User: I'd like to learn what makes an antibody fragment better against a heptosyltransferase family protein from Serratia symbiotica. Here are the sequences.
Target: MRSSNFFVTQQKNIVINPYASHNDRSLSEAQISEIVNGLNSTGDNIIILDYKKQLTNSDYPQAKLLYTPTLYHVMAAVFLSDFVITLDTSLVHISAMYNKKLIGIYRDVSKNNILWDPGYNNGHQIFTLHHRLYQDMLVIKKVIELKKTLI
Starting design, an Fv with heavy chain (HC) and light chain (LC): VH: EVQLLESGGGLVQPGGSLRLSCAASGFSLSDAWMAWVRQAPGKGLEWVSRINNEGSETHYADSVKGRFTISRDNSKNTLYLQMNSLRAEDTAVYYCAGANRLIRSMSSKHWMPLYDHWGQGTLVTVSS VL: DIQMTQSPSSLSASVGDRVTITCRASQSIGSYLAWYQQKPGKAPKLLIYKAAVLNTGVPSRFSGSGSGTEFSLTISGLQPDDFATYYCQQSYSNVSTFGQGTKVEIK

A model of the two together, with the target as the first chain:
Amino acid sequence: MRSSNFFVTQQKNIVINPYASHNDRSLSEAQISEIVNGLNSTGDNIIILDYKKQLTNSDYPQAKLLYTPTLYHVMAAVFLSDFVITLDTSLVHISAMYNKKLIGIYRDVSKNNILWDPGYNNGHQIFTLHHRLYQDMLVIKKVIELKKTLI
Amino acid sequence: EVQLLESGGGLVQPGGSLRLSCAASGFSLSDAWMAWVRQAPGKGLEWVSRINNEGSETHYADSVKGRFTISRDNSKNTLYLQMNSLRAEDTAVYYCAGANRLIRSMSSKHWMPLYDHWGQGTLVTVSS
Amino acid sequence: DIQMTQSPSSLSASVGDRVTITCRASQSIGSYLAWYQQKPGKAPKLLIYKAAVLNTGVPSRFSGSGSGTEFSLTISGLQPDDFATYYCQQSYSNVSTFGQGTKVEIK
């Protein structure tokens, strides 16, 4: 495993987790591309967690795909990060443990808003009321806008 | 394309009643927090009321509490404001506004609705 | 209710000027402040949310700052299109409130 080769000390390391437990709360490939492209101008090192091995590097030339088959791999990636963008998953609580700057993307499922609440000052929630998160490109614009203010 | 269109404004005498409508297109009201905001002629904006996406939670400004009722009919994709016991100071242009996205940081238990969508307003005049 | 106090109530400035509008909350609202622009005869437009986040399509000459009780909106390099009235709004409380507004007139 070469996870340290994915993280660069001269740049801010942005970790993106595109997956939730259910597809209707996970990001589409178009949404992932929009985040990567929208953050490209910052000069940051963008790392996408790909535990399903369903993504292709050629589709995201401005980011790095990191295979994370275990919780240990996820925890290490979060520990090495400067910023985390994730869905409403346990990764939110891992990020809280390391006090990482975080934006969590939540669908209108009120129990998940409480269950995966970041619970710390560096954690932020953006909540889409759209019933299909993977169709909401505007929430992605809000994520990019918010990230740019949370240096 | 998202559009909000208010209707039902007009001239009414003090003590009277009026119901405003806000028809939404391009999105479902079940996917939004909705608000009414008013502006008296030559004056600033005044927040009036808000209803969540499910219709289970409503909030009102003190100036209208007990007299105005916000409601929604999802089958017609329409927001309503029932205004009773109208007073001269209720004279205003009434806007409806919608937020499909909310934001919060963990220093607060409150959600900030992002009102990206506004109607053009409907005028209510309360005069004898 | 949380009272929001804007200053100045109006100002005149020339194209190219830097102008700053302030907004004070009667209690801490964290960063739960929005700025709106309203042109005569039109609905308000959301410019800035969460005190400092520029909304989609808003020119970079607009910026917001502040937290707690003191906030500002700055326009760097004022343009003719910026003639409008500007309002702050807190959404920290379930009962939201607007400031009184600041009218910006271009000479």
């Amino acid at each position: 495993m070469r996870s340290s080769n994915f993280f660069v000390t001269q740049q801010k390391n942005i970790v993106i987790n595109p997956y939730a437990s259910h597809n209707d709360r996970s990001l589409s490939e178009a949404q992932i591309s929009e985040i990567v492209n929208g953050l490209n101008s910052t000069g940051d090192n963008i790392i996408i967690l790909d535990y399903k091995k369903q993504l292709t590097n050629s589709d995201y030339p401005q980011a790095k795909l990191l295979y994370t088959p275990t919780l240990y791999h996820v925890m290490a990636a979060v520990f090495l990060s400067d910023f985390v963008i994730t869905l409403d998953t346990s990764l939110v609580h891992i990020s809280a443990m390391y006090n990482k700057k975080l934006i969590g993307i939540y669908r209108d499922v009120s129990k998940n808003n409480i269950l995966w609440d970041p619970g710390y000052n560096n954690g932020h929630q953006i909540f889409t009321l759209h019933h299909r998160l993977y169709q909401d490109m505007l929430v992605i614009k809000k994520v990019i806008e918010l990230k740019k203010t949370l240096i | 394309e998202v559009q909000l269109l208010e209707s039902g404004g007009g001239l009414v005498q003090p003590g009277g009643s009026l119901r405003l409508s806000c028809a939404a297109s391009g999105f479902s009201l079940s996917d939004a927090w909705m608000a009414w905001v008013r502006q008296a002629p030559g004056k600033g904006l005044e927040w009036v009321s808000r209803i969540n996406n499910e219709g289970s939670e409503t909030h009102y400004a003190d100036s209208v509490k007990g007299r105005f009722t916000i409601s929604r009919d999802n089958s017609k994709n329409t927001l309503y404001l029932q205004m009773n016991s109208l007073r001269a100071e209720d004279t205003a242009v009434y806007y409806c506004a919608g937020a499909n996205r909310l934001i919060r940081s963990m220093s607060s238990k409150h959600w900030m609705p992002l009102y990206d969508h506004w109607g053009q307003g409907t005028l209510v005049t309360v005069s004898s | 209710d949380i009272q929001m106090t804007q200053s100045p109530s109006s100002l005149s400035a020339s194209v190219g000027d830097r102008v700053t509008i302030t907004c004070r909350a009667s209690q801490s609202i964290g960063s739960y402040l929005a700025w709106y622009q309203q042109k005569p005869g039109k609905a308000p437009k959301l410019l800035i949310y969460k005190a400092a986040v520029l909304n989609t399509g808003v020119p970079s000459r607009f910026s917001g700052s502040g937290s707690g009780t003191e906030f500002s909106l700055t326009i760097s390099g004022l343009q003719p299109d910026d003639f409008a009235t500007y309002y702050c709004q807190q959404s920290y409380s379930n009962v939201s409130t607007f400031g009184q507004g600041t009218k910006v007139e271009i000479k």
How does the starting design sit?

Advisor: Residues are numbered sequentially along each chain. The structures and the verdicts here are all computed; nobody has measured binding. In the model, CDR-H3 does most of the work. HC Asn100, Leu102 and Arg104 pair backbone to backbone with target Leu129, Phe127 and Gln125, laying the loop along an exposed strand. HC Ile103 reaches target Ile126 and Leu146, while HC Arg101 and Arg104 form salt bridges with target Asp136 and Asp117. HC Asp31 and Trp33 sit by target Leu129. The light chain covers a helix: LC Tyr49 and Thr56 hydrogen-bond to target Glu145, LC Asn55 does so to Lys142, and LC Val53 rests on Glu145, Leu146 and Thr149. This design is the first reference.

User: Round one pairs HC Arg104 to Ser with LC Val53 to Glu. How would you classify the predicted effect on binding: increased, decreased or unchanged?

Advisor: Decreased, and by a large margin in the predictions, so the reference stays. Arg104 offers target Asp117 a salt bridge and also hydrogen-bonds to Gln125; Val53 is a small nonpolar contact on the helix. The model finds no dependable placement for either replacement. One plausible reason is that Glu53 would put a negative charge beside target Glu145, but the pair can't be split.

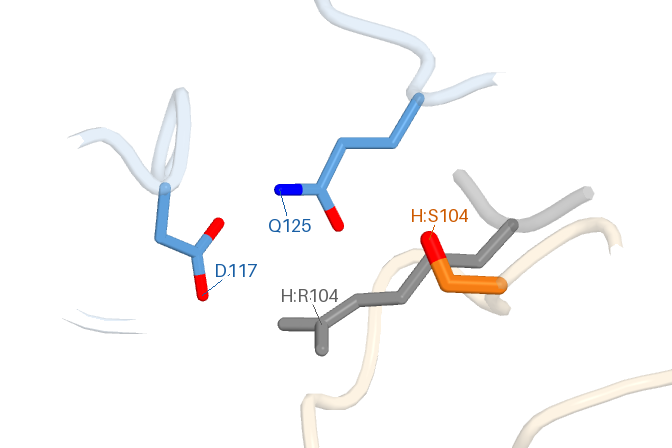
HC Arg104 to Ser laid onto the earlier pose, with the old side chain gray, the new one orange, and target Asp117 and Gln125 blue. Each close-up shows one of several predicted models, with close polar atoms joined by dashes; some don't hold up in repeat predictions, and the text doesn't count them.

User: Next come HC Asn100 to Ala and HC Ile103 to Trp, both in CDR-H3. Does this pair improve predicted binding, or is it a liability?

Advisor: It's a liability, with a large predicted loss, and neither mutation is kept. Asn100 meets target Leu129 through its backbone, which alanine could in principle still do. Ile103 fills a nonpolar spot between target Ile126 and Leu146, and Trp is much bulkier, so crowding there is a reasonable guess. The variant's pose is too uncertain to confirm it.

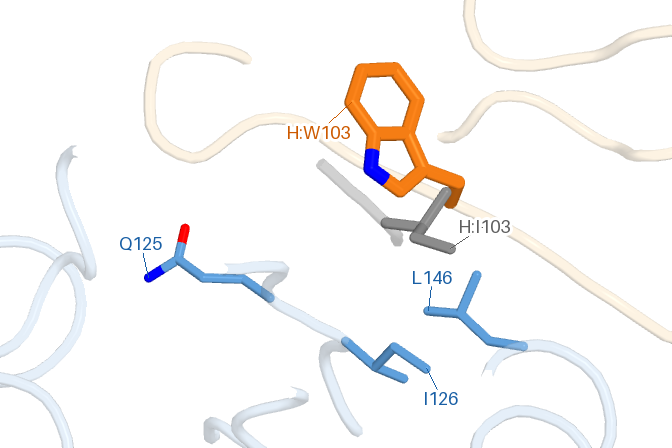
HC Ile103 to Trp, with target Gln125, Ile126 and Leu146.

User: Now HC Arg104 to Asp, with HC Leu114 to His. Characterise the expected effect on binding.

Advisor: Unfavourable: modelled binding suffers badly, and the reference is unchanged. Arg104 is the residue facing target Asp117 and Gln125, and Leu114 lies against target Lys142. Neither new side chain settles into a trustworthy position. Asp104 reverses the charge next to target Asp117, so repulsion may contribute, though His114 could share the blame.

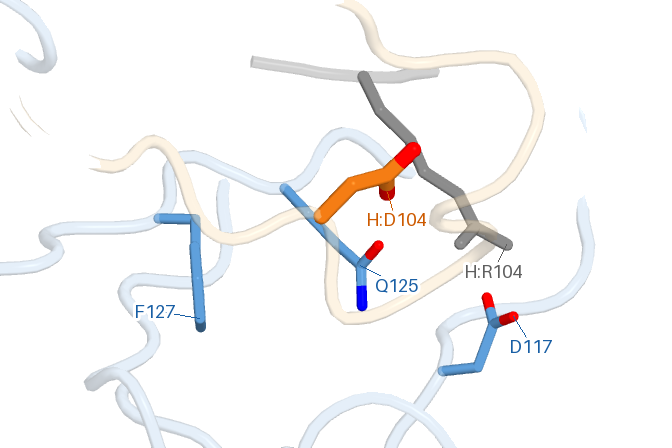
HC Arg104 to Asp laid onto the earlier pose, with target Asp117, Gln125 and Phe127.

User: If you can, please tell me: with HC Ser105 to Gly and HC Asp116 to Phe together, does the binder become less sticky toward the target in the predictions?

Advisor: Yes, much less sticky, so both are dropped. Ser105 touches target His124, and Asp116 makes a salt bridge with target Lys142. With the pair in place, the interface can't be modelled with confidence. Phe is far larger than Asp and may not fit at the edge of CDR-H3, but the effect of each mutation alone is unknown.

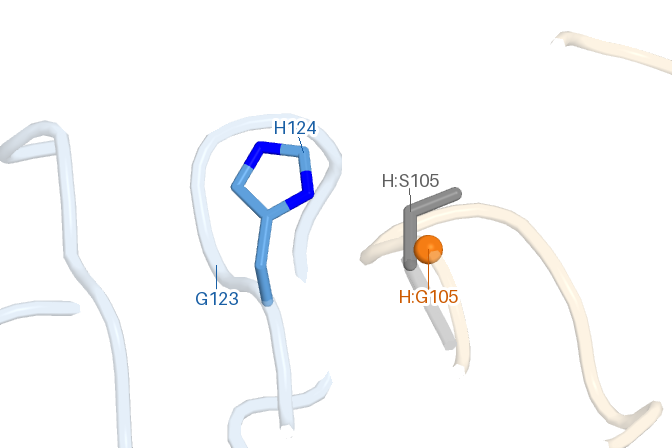
HC Ser105 to Gly laid onto the earlier pose, with target Gly123 and His124.

User: A single mutation this time: HC Asn53 to Arg, in CDR-H2. Is the variant predicted to bind less well than the reference?

Advisor: Yes, far less well, and here the loss belongs to one mutation. Asn53 hydrogen-bonds to target Asp108 and lies against Leu129. Arg's positive charge ought to suit Asp108, so charge is an unlikely culprit. Its length is a better suspect, although the model gives Arg53 no reliable position from which to judge. Asn53 stays.

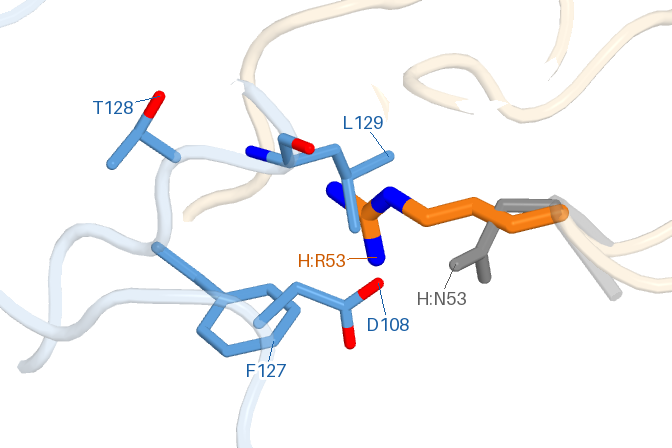
HC Asn53 to Arg laid onto the earlier pose, with target Asp108, Phe127, Thr128 and Leu129.

User: Round six combines HC Ile103 to Met with LC Thr56 to His. Classify the predicted effect: increased, decreased or unchanged?

Advisor: Increased. The predictions rank this pair better, and both mutations enter the reference. Met103 keeps the contacts Ile103 had with target Ile126 and Leu146; it is also nonpolar, but more flexible. LC His56 keeps its backbone hydrogen bond to target Glu145, loses the side-chain one, and gains contact with Leu138 and Lys141. Nearby, HC Arg104 gives up its salt bridge with target Asp117, so that bond doesn't seem essential. Which mutation helps is unresolved.

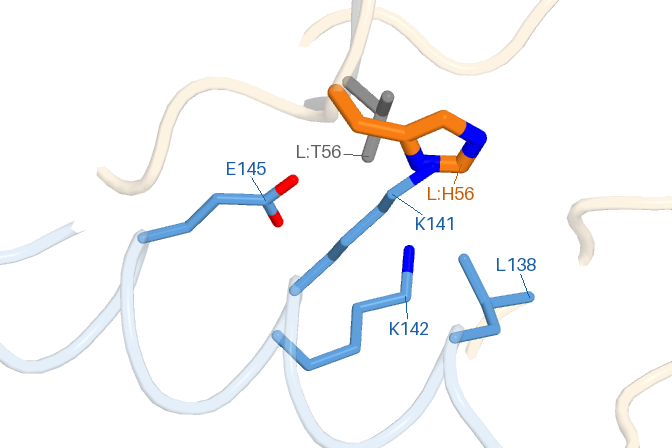
LC Thr56 to His, with target Leu138, Lys141, Lys142 and Glu145.

User: From that reference, take HC Trp33 to Leu and HC Met103 to Arg. Would they improve predicted binding, or be a liability?

Advisor: A liability, and a large one by prediction; the reference holds. Trp33, in CDR-H1, makes only light contact with target Leu129 at this point, whereas Met103 sits firmly against Ile126 and Leu146. No credible arrangement emerges for the variant. Arg103 would bring a charge to that nonpolar contact, which is a likely problem, but Leu33 isn't cleared.

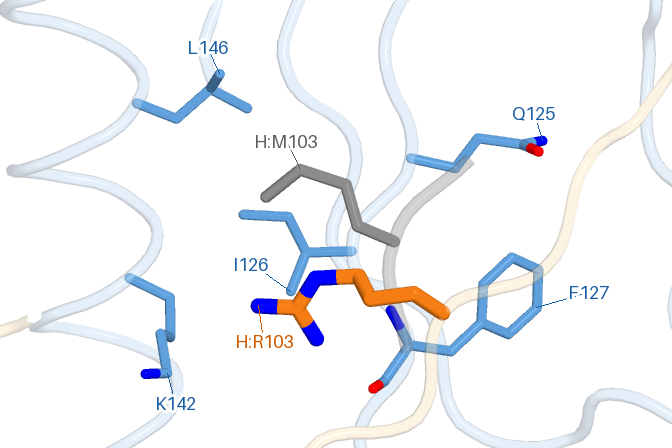
HC Met103 to Arg laid onto the earlier pose, with target Gln125, Ile126, Phe127, Lys142 and Leu146.

User: What about HC Met103 to Phe on its own? Characterise its effect on modelled binding.

Advisor: Unfavourable: binding is expected to suffer severely, and Met103 remains. Phe is nonpolar too, so greasiness alone isn't enough beside target Ile126 and Leu146. A rigid ring may adapt less well here than Met's flexible chain. That is only an inference, since the model can't place Phe103 with confidence.

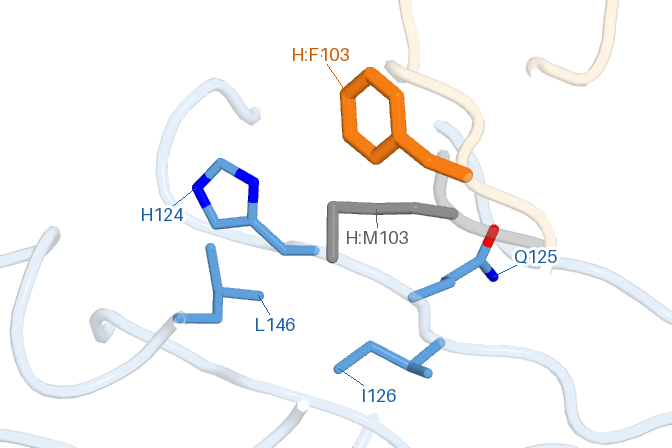
HC Met103 to Phe laid onto the earlier pose, with target His124, Gln125, Ile126 and Leu146.

User: Now HC Arg101 to Lys, together with LC His56 back to Thr. If you can, please tell me whether the modelled binder becomes less sticky toward the target.

Advisor: No, it becomes stickier in the predictions, and both mutations are carried forward. Lys101 keeps the salt bridge with target Asp136 and the contacts with Thr128, Leu138 and Val139, and adds a hydrogen bond to Thr128. LC Thr56 regains its side-chain hydrogen bond to target Glu145 while giving up His56's contacts with Leu138 and Lys141. Those added hydrogen bonds may help, but the two mutations can't be ranked against each other.

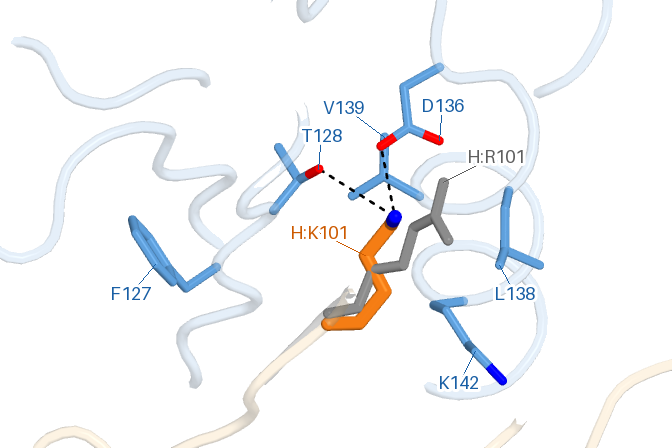
HC Arg101 to Lys, with target Phe127, Thr128, Asp136, Leu138, Val139 and Lys142.

User: The same position again, alone: HC Lys101 to Thr. Is this variant predicted to bind less well than the reference?

Advisor: No, it is predicted to bind better, and Thr101 joins the reference. The contacts don't readily explain it. Lys101's salt bridge with target Asp136 and its hydrogen bond to Thr128 both vanish, leaving Thr101 only lightly touching Ile126, Phe127, Leu138 and Lys142. Meanwhile HC Trp33 and Leu102 come to rest on target Leu129. Perhaps a short side chain simply suits this place better than a long charged one.

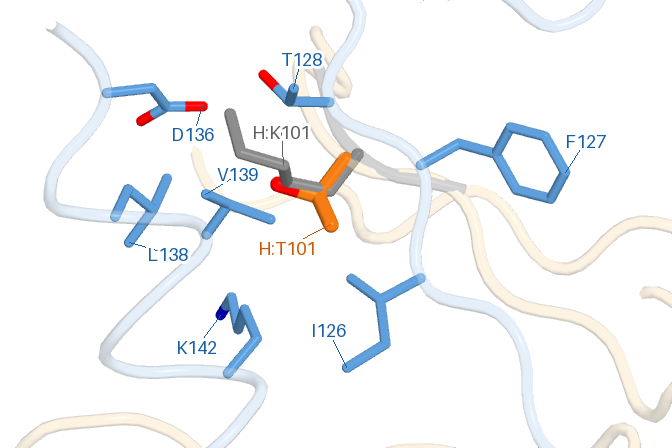
HC Lys101 to Thr, with target Ile126, Phe127, Thr128, Asp136, Leu138, Val139 and Lys142.

User: Then HC Ser108 to Gly with HC Asp116 to Ser. Is predicted binding increased, decreased or unchanged?

Advisor: Essentially unchanged, so the reference stays as it is. Residue 108 grazes target Trp116 before and after. Asp116 loses its salt bridge with target Lys142, and Ser116 finds no lasting partner, yet the prediction hardly moves. That salt bridge may sit at the margin and contribute little, unless Gly108 is offsetting its loss.

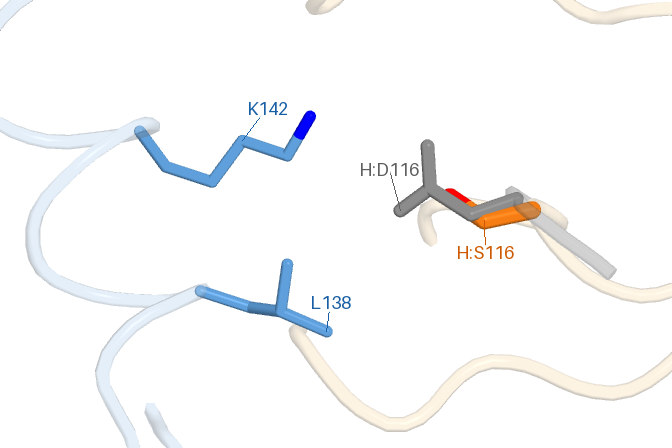
HC Asp116 to Ser, with target Leu138 and Lys142.

User: Next, HC Asn53 to Ser and LC Ala52 to Leu. A predicted improvement, or a liability?

Advisor: Neither; the pair is modelled as about neutral and isn't adopted. In the current reference, Asn53 rests on target Leu129, while Ser53 makes no lasting contact. LC residue 52 only brushes target Thr149, as Ala or as Leu. A small polar residue at HC 53 thus appears tolerable, in keeping with the idea that Arg fails there because of its size.

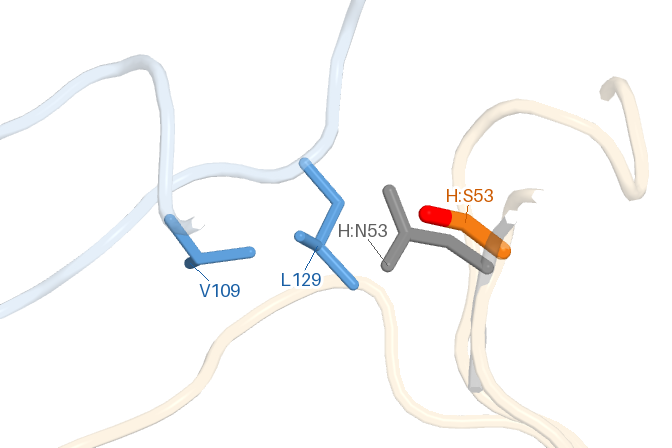
HC Asn53 to Ser, with target Val109 and Leu129.

User: Back to CDR-H3, with HC Thr101 to Leu and HC Arg104 to Tyr. Characterise the predicted effect.

Advisor: Unfavourable, by a wide predicted margin; neither is kept. Leu101 actually gains contact with target Thr128, Leu138, Val139 and Lys142. Tyr104, however, loses the backbone pairing and hydrogen bond to target Gln125 and lies on Phe127 instead. HC Met103 also leaves Ile126, and HC Met106 leaves Val92 and Leu102. Losing the Gln125 bonds is a plausible cause, though Leu101 may be disruptive too.

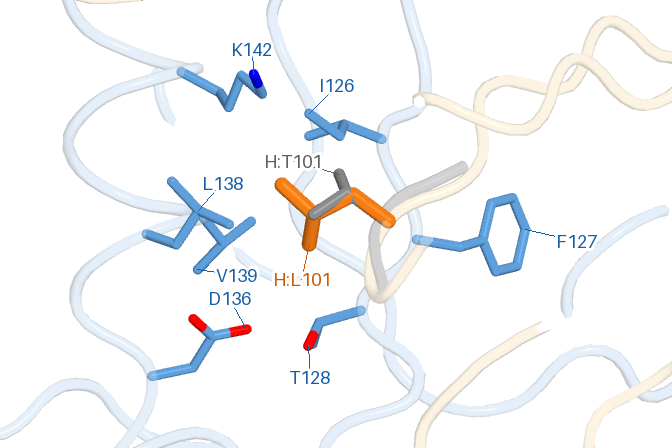
HC Thr101 to Leu, with target Ile126, Phe127, Thr128, Asp136, Leu138, Val139 and Lys142.

User: And HC Asn100 to Tyr with HC Thr101 to Met? If you can, please tell me whether the binder becomes less sticky in the model.

Advisor: Yes, less sticky, a plain predicted loss, and the reference stands. Tyr100 keeps the backbone pairing with target Leu129 and adds contact with His130 and Leu138. Met101 reaches Thr128, Leu138, Val139 and Lys142. But HC Asp31 loses contact with target His131, and HC Trp33 with Leu129. Two larger side chains may be pushing CDR-H1 away, and the effect of each alone is unknown.

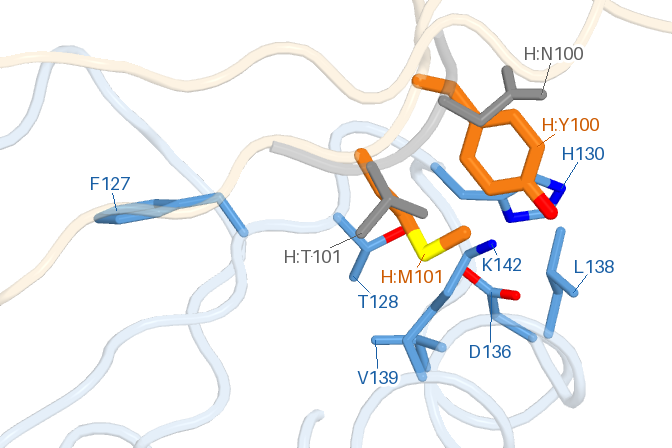
HC Asn100 to Tyr and HC Thr101 to Met, with target Phe127, Thr128, His130, Asp136, Leu138, Val139 and Lys142.

User: On the light chain, LC Tyr49 to Asn. Is it predicted to bind less well than the reference?

Advisor: No, about as well, so Tyr49 is retained. Tyr49 lies on target Lys142 and hydrogen-bonds to Glu145, whereas Asn49 holds on to nothing lasting. LC Thr56 shifts as well, trading its hydrogen bonds with Glu145 for contact with Leu138 and Lys141. Those new contacts may make up for the lost ones.

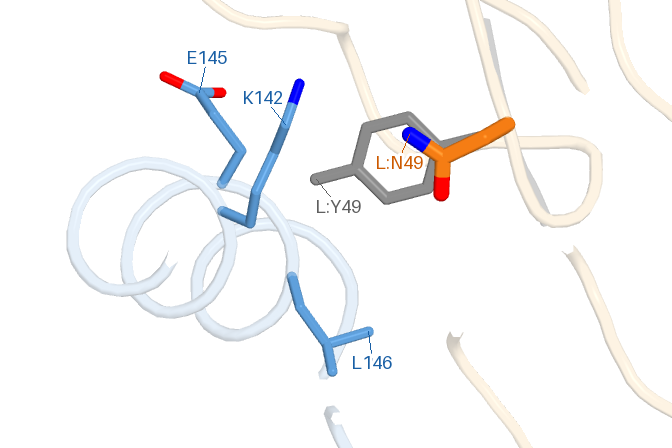
LC Tyr49 to Asn, with target Lys142, Glu145 and Leu146.

User: Now HC Trp111 to Val paired with LC Val53 to Phe. Classify the predicted effect on binding.

Advisor: Unchanged, near enough, and the reference keeps both original residues. Trp111 rests on target Val109 and Phe127, while Val111 just skims Val109 and Ile114. LC Phe53 still covers target Leu146 and Thr149, exchanging Glu145 for Leu150. The larger nonpolar ring may balance what the smaller Val gives up, but the pair hides any opposing effects.

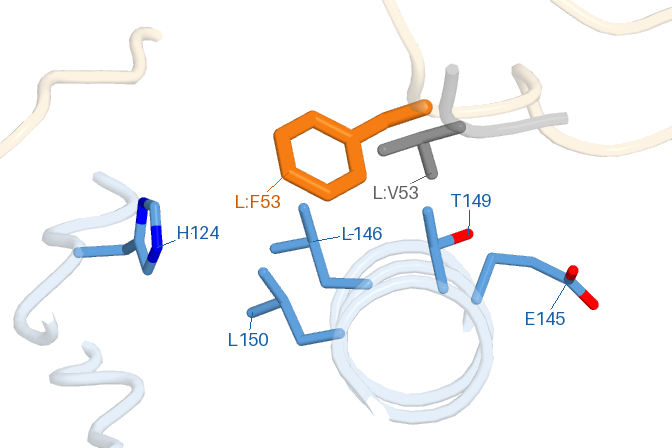
LC Val53 to Phe, with target His124, Glu145, Leu146, Thr149 and Leu150.

User: LC Tyr49 once more, this time to Leu. Does it improve predicted binding, or is it a liability?

Advisor: Neither; it's predicted to be roughly neutral, and Tyr49 stays. Leu49 can't make Tyr's side-chain hydrogen bond to target Glu145 and only skims Lys142. HC Thr101 and LC Thr56 pick up contact with Lys142 and Lys141, while LC Thr56 loses its backbone hydrogen bond to Glu145. Small gains and losses may cancel.

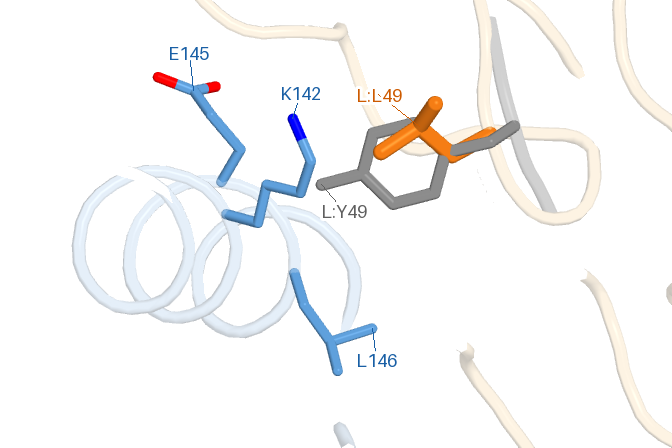
LC Tyr49 to Leu, with target Lys142, Glu145 and Leu146.

User: Which design ends up as the overall best?

Advisor: The reference from round ten, which is ranked far better than the start by prediction. It differs by just two heavy-chain mutations, Arg101 to Thr and Ile103 to Met; its light chain is the original one.
Final design: VH: EVQLLESGGGLVQPGGSLRLSCAASGFSLSDAWMAWVRQAPGKGLEWVSRINNEGSETHYADSVKGRFTISRDNSKNTLYLQMNSLRAEDTAVYYCAGANTLMRSMSSKHWMPLYDHWGQGTLVTVSS VL: DIQMTQSPSSLSASVGDRVTITCRASQSIGSYLAWYQQKPGKAPKLLIYKAAVLNTGVPSRFSGSGSGTEFSLTISGLQPDDFATYYCQQSYSNVSTFGQGTKVEIK

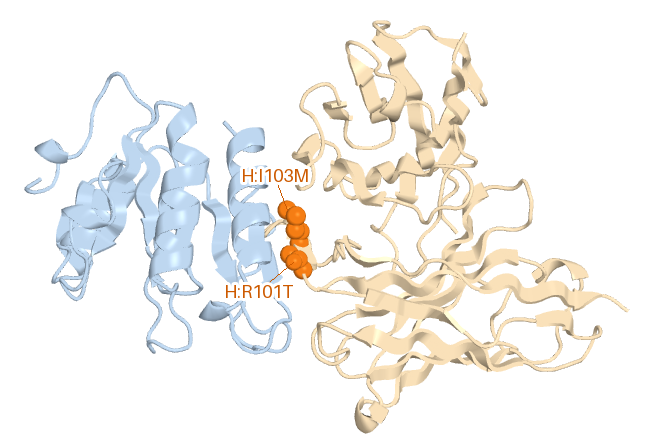
The whole final complex, with the target pale blue, the binder pale orange, and the side chains that differ from the start as orange spheres.

User: So what does this target want from a binder?

Advisor: The predictions favor a CDR-H3 that runs along the target's strand, pairing through its backbone at Gln125, Phe127 and Leu129. At HC 103 they favor a flexible, nonpolar, mid-sized side chain against target Ile126 and Leu146. Met serves well, Phe alone is costly, and Trp and Arg appear only in losing pairs. At HC 101, short Thr beats Lys in a clean comparison, so a salt bridge to Asp136 isn't required; Leu and Met both fall in losing pairs.

Keep Arg at HC 104, where it bonds to target Gln125. Ser, Asp and Tyr all accompany large predicted losses, though never alone. HC 53 calls for something small and polar: Asn works, Ser looks tolerable, and Arg is clearly disfavored.

The light chain's patch on the helix is more forgiving. LC 49 accepts Tyr, Asn or Leu. LC 53 suits nonpolar Val, probably Phe too, while Glu beside target Glu145 is a risk. LC 56 remains open, since Thr and His each arrive in an improving pair. HC Asp116's salt bridge with target Lys142 looks dispensable, as Ser is neutral there alongside a second mutation, but Phe is best avoided. Above all, more contacts don't guarantee a better prediction: bulk at HC 100 and 101 adds them, and that pair still loses.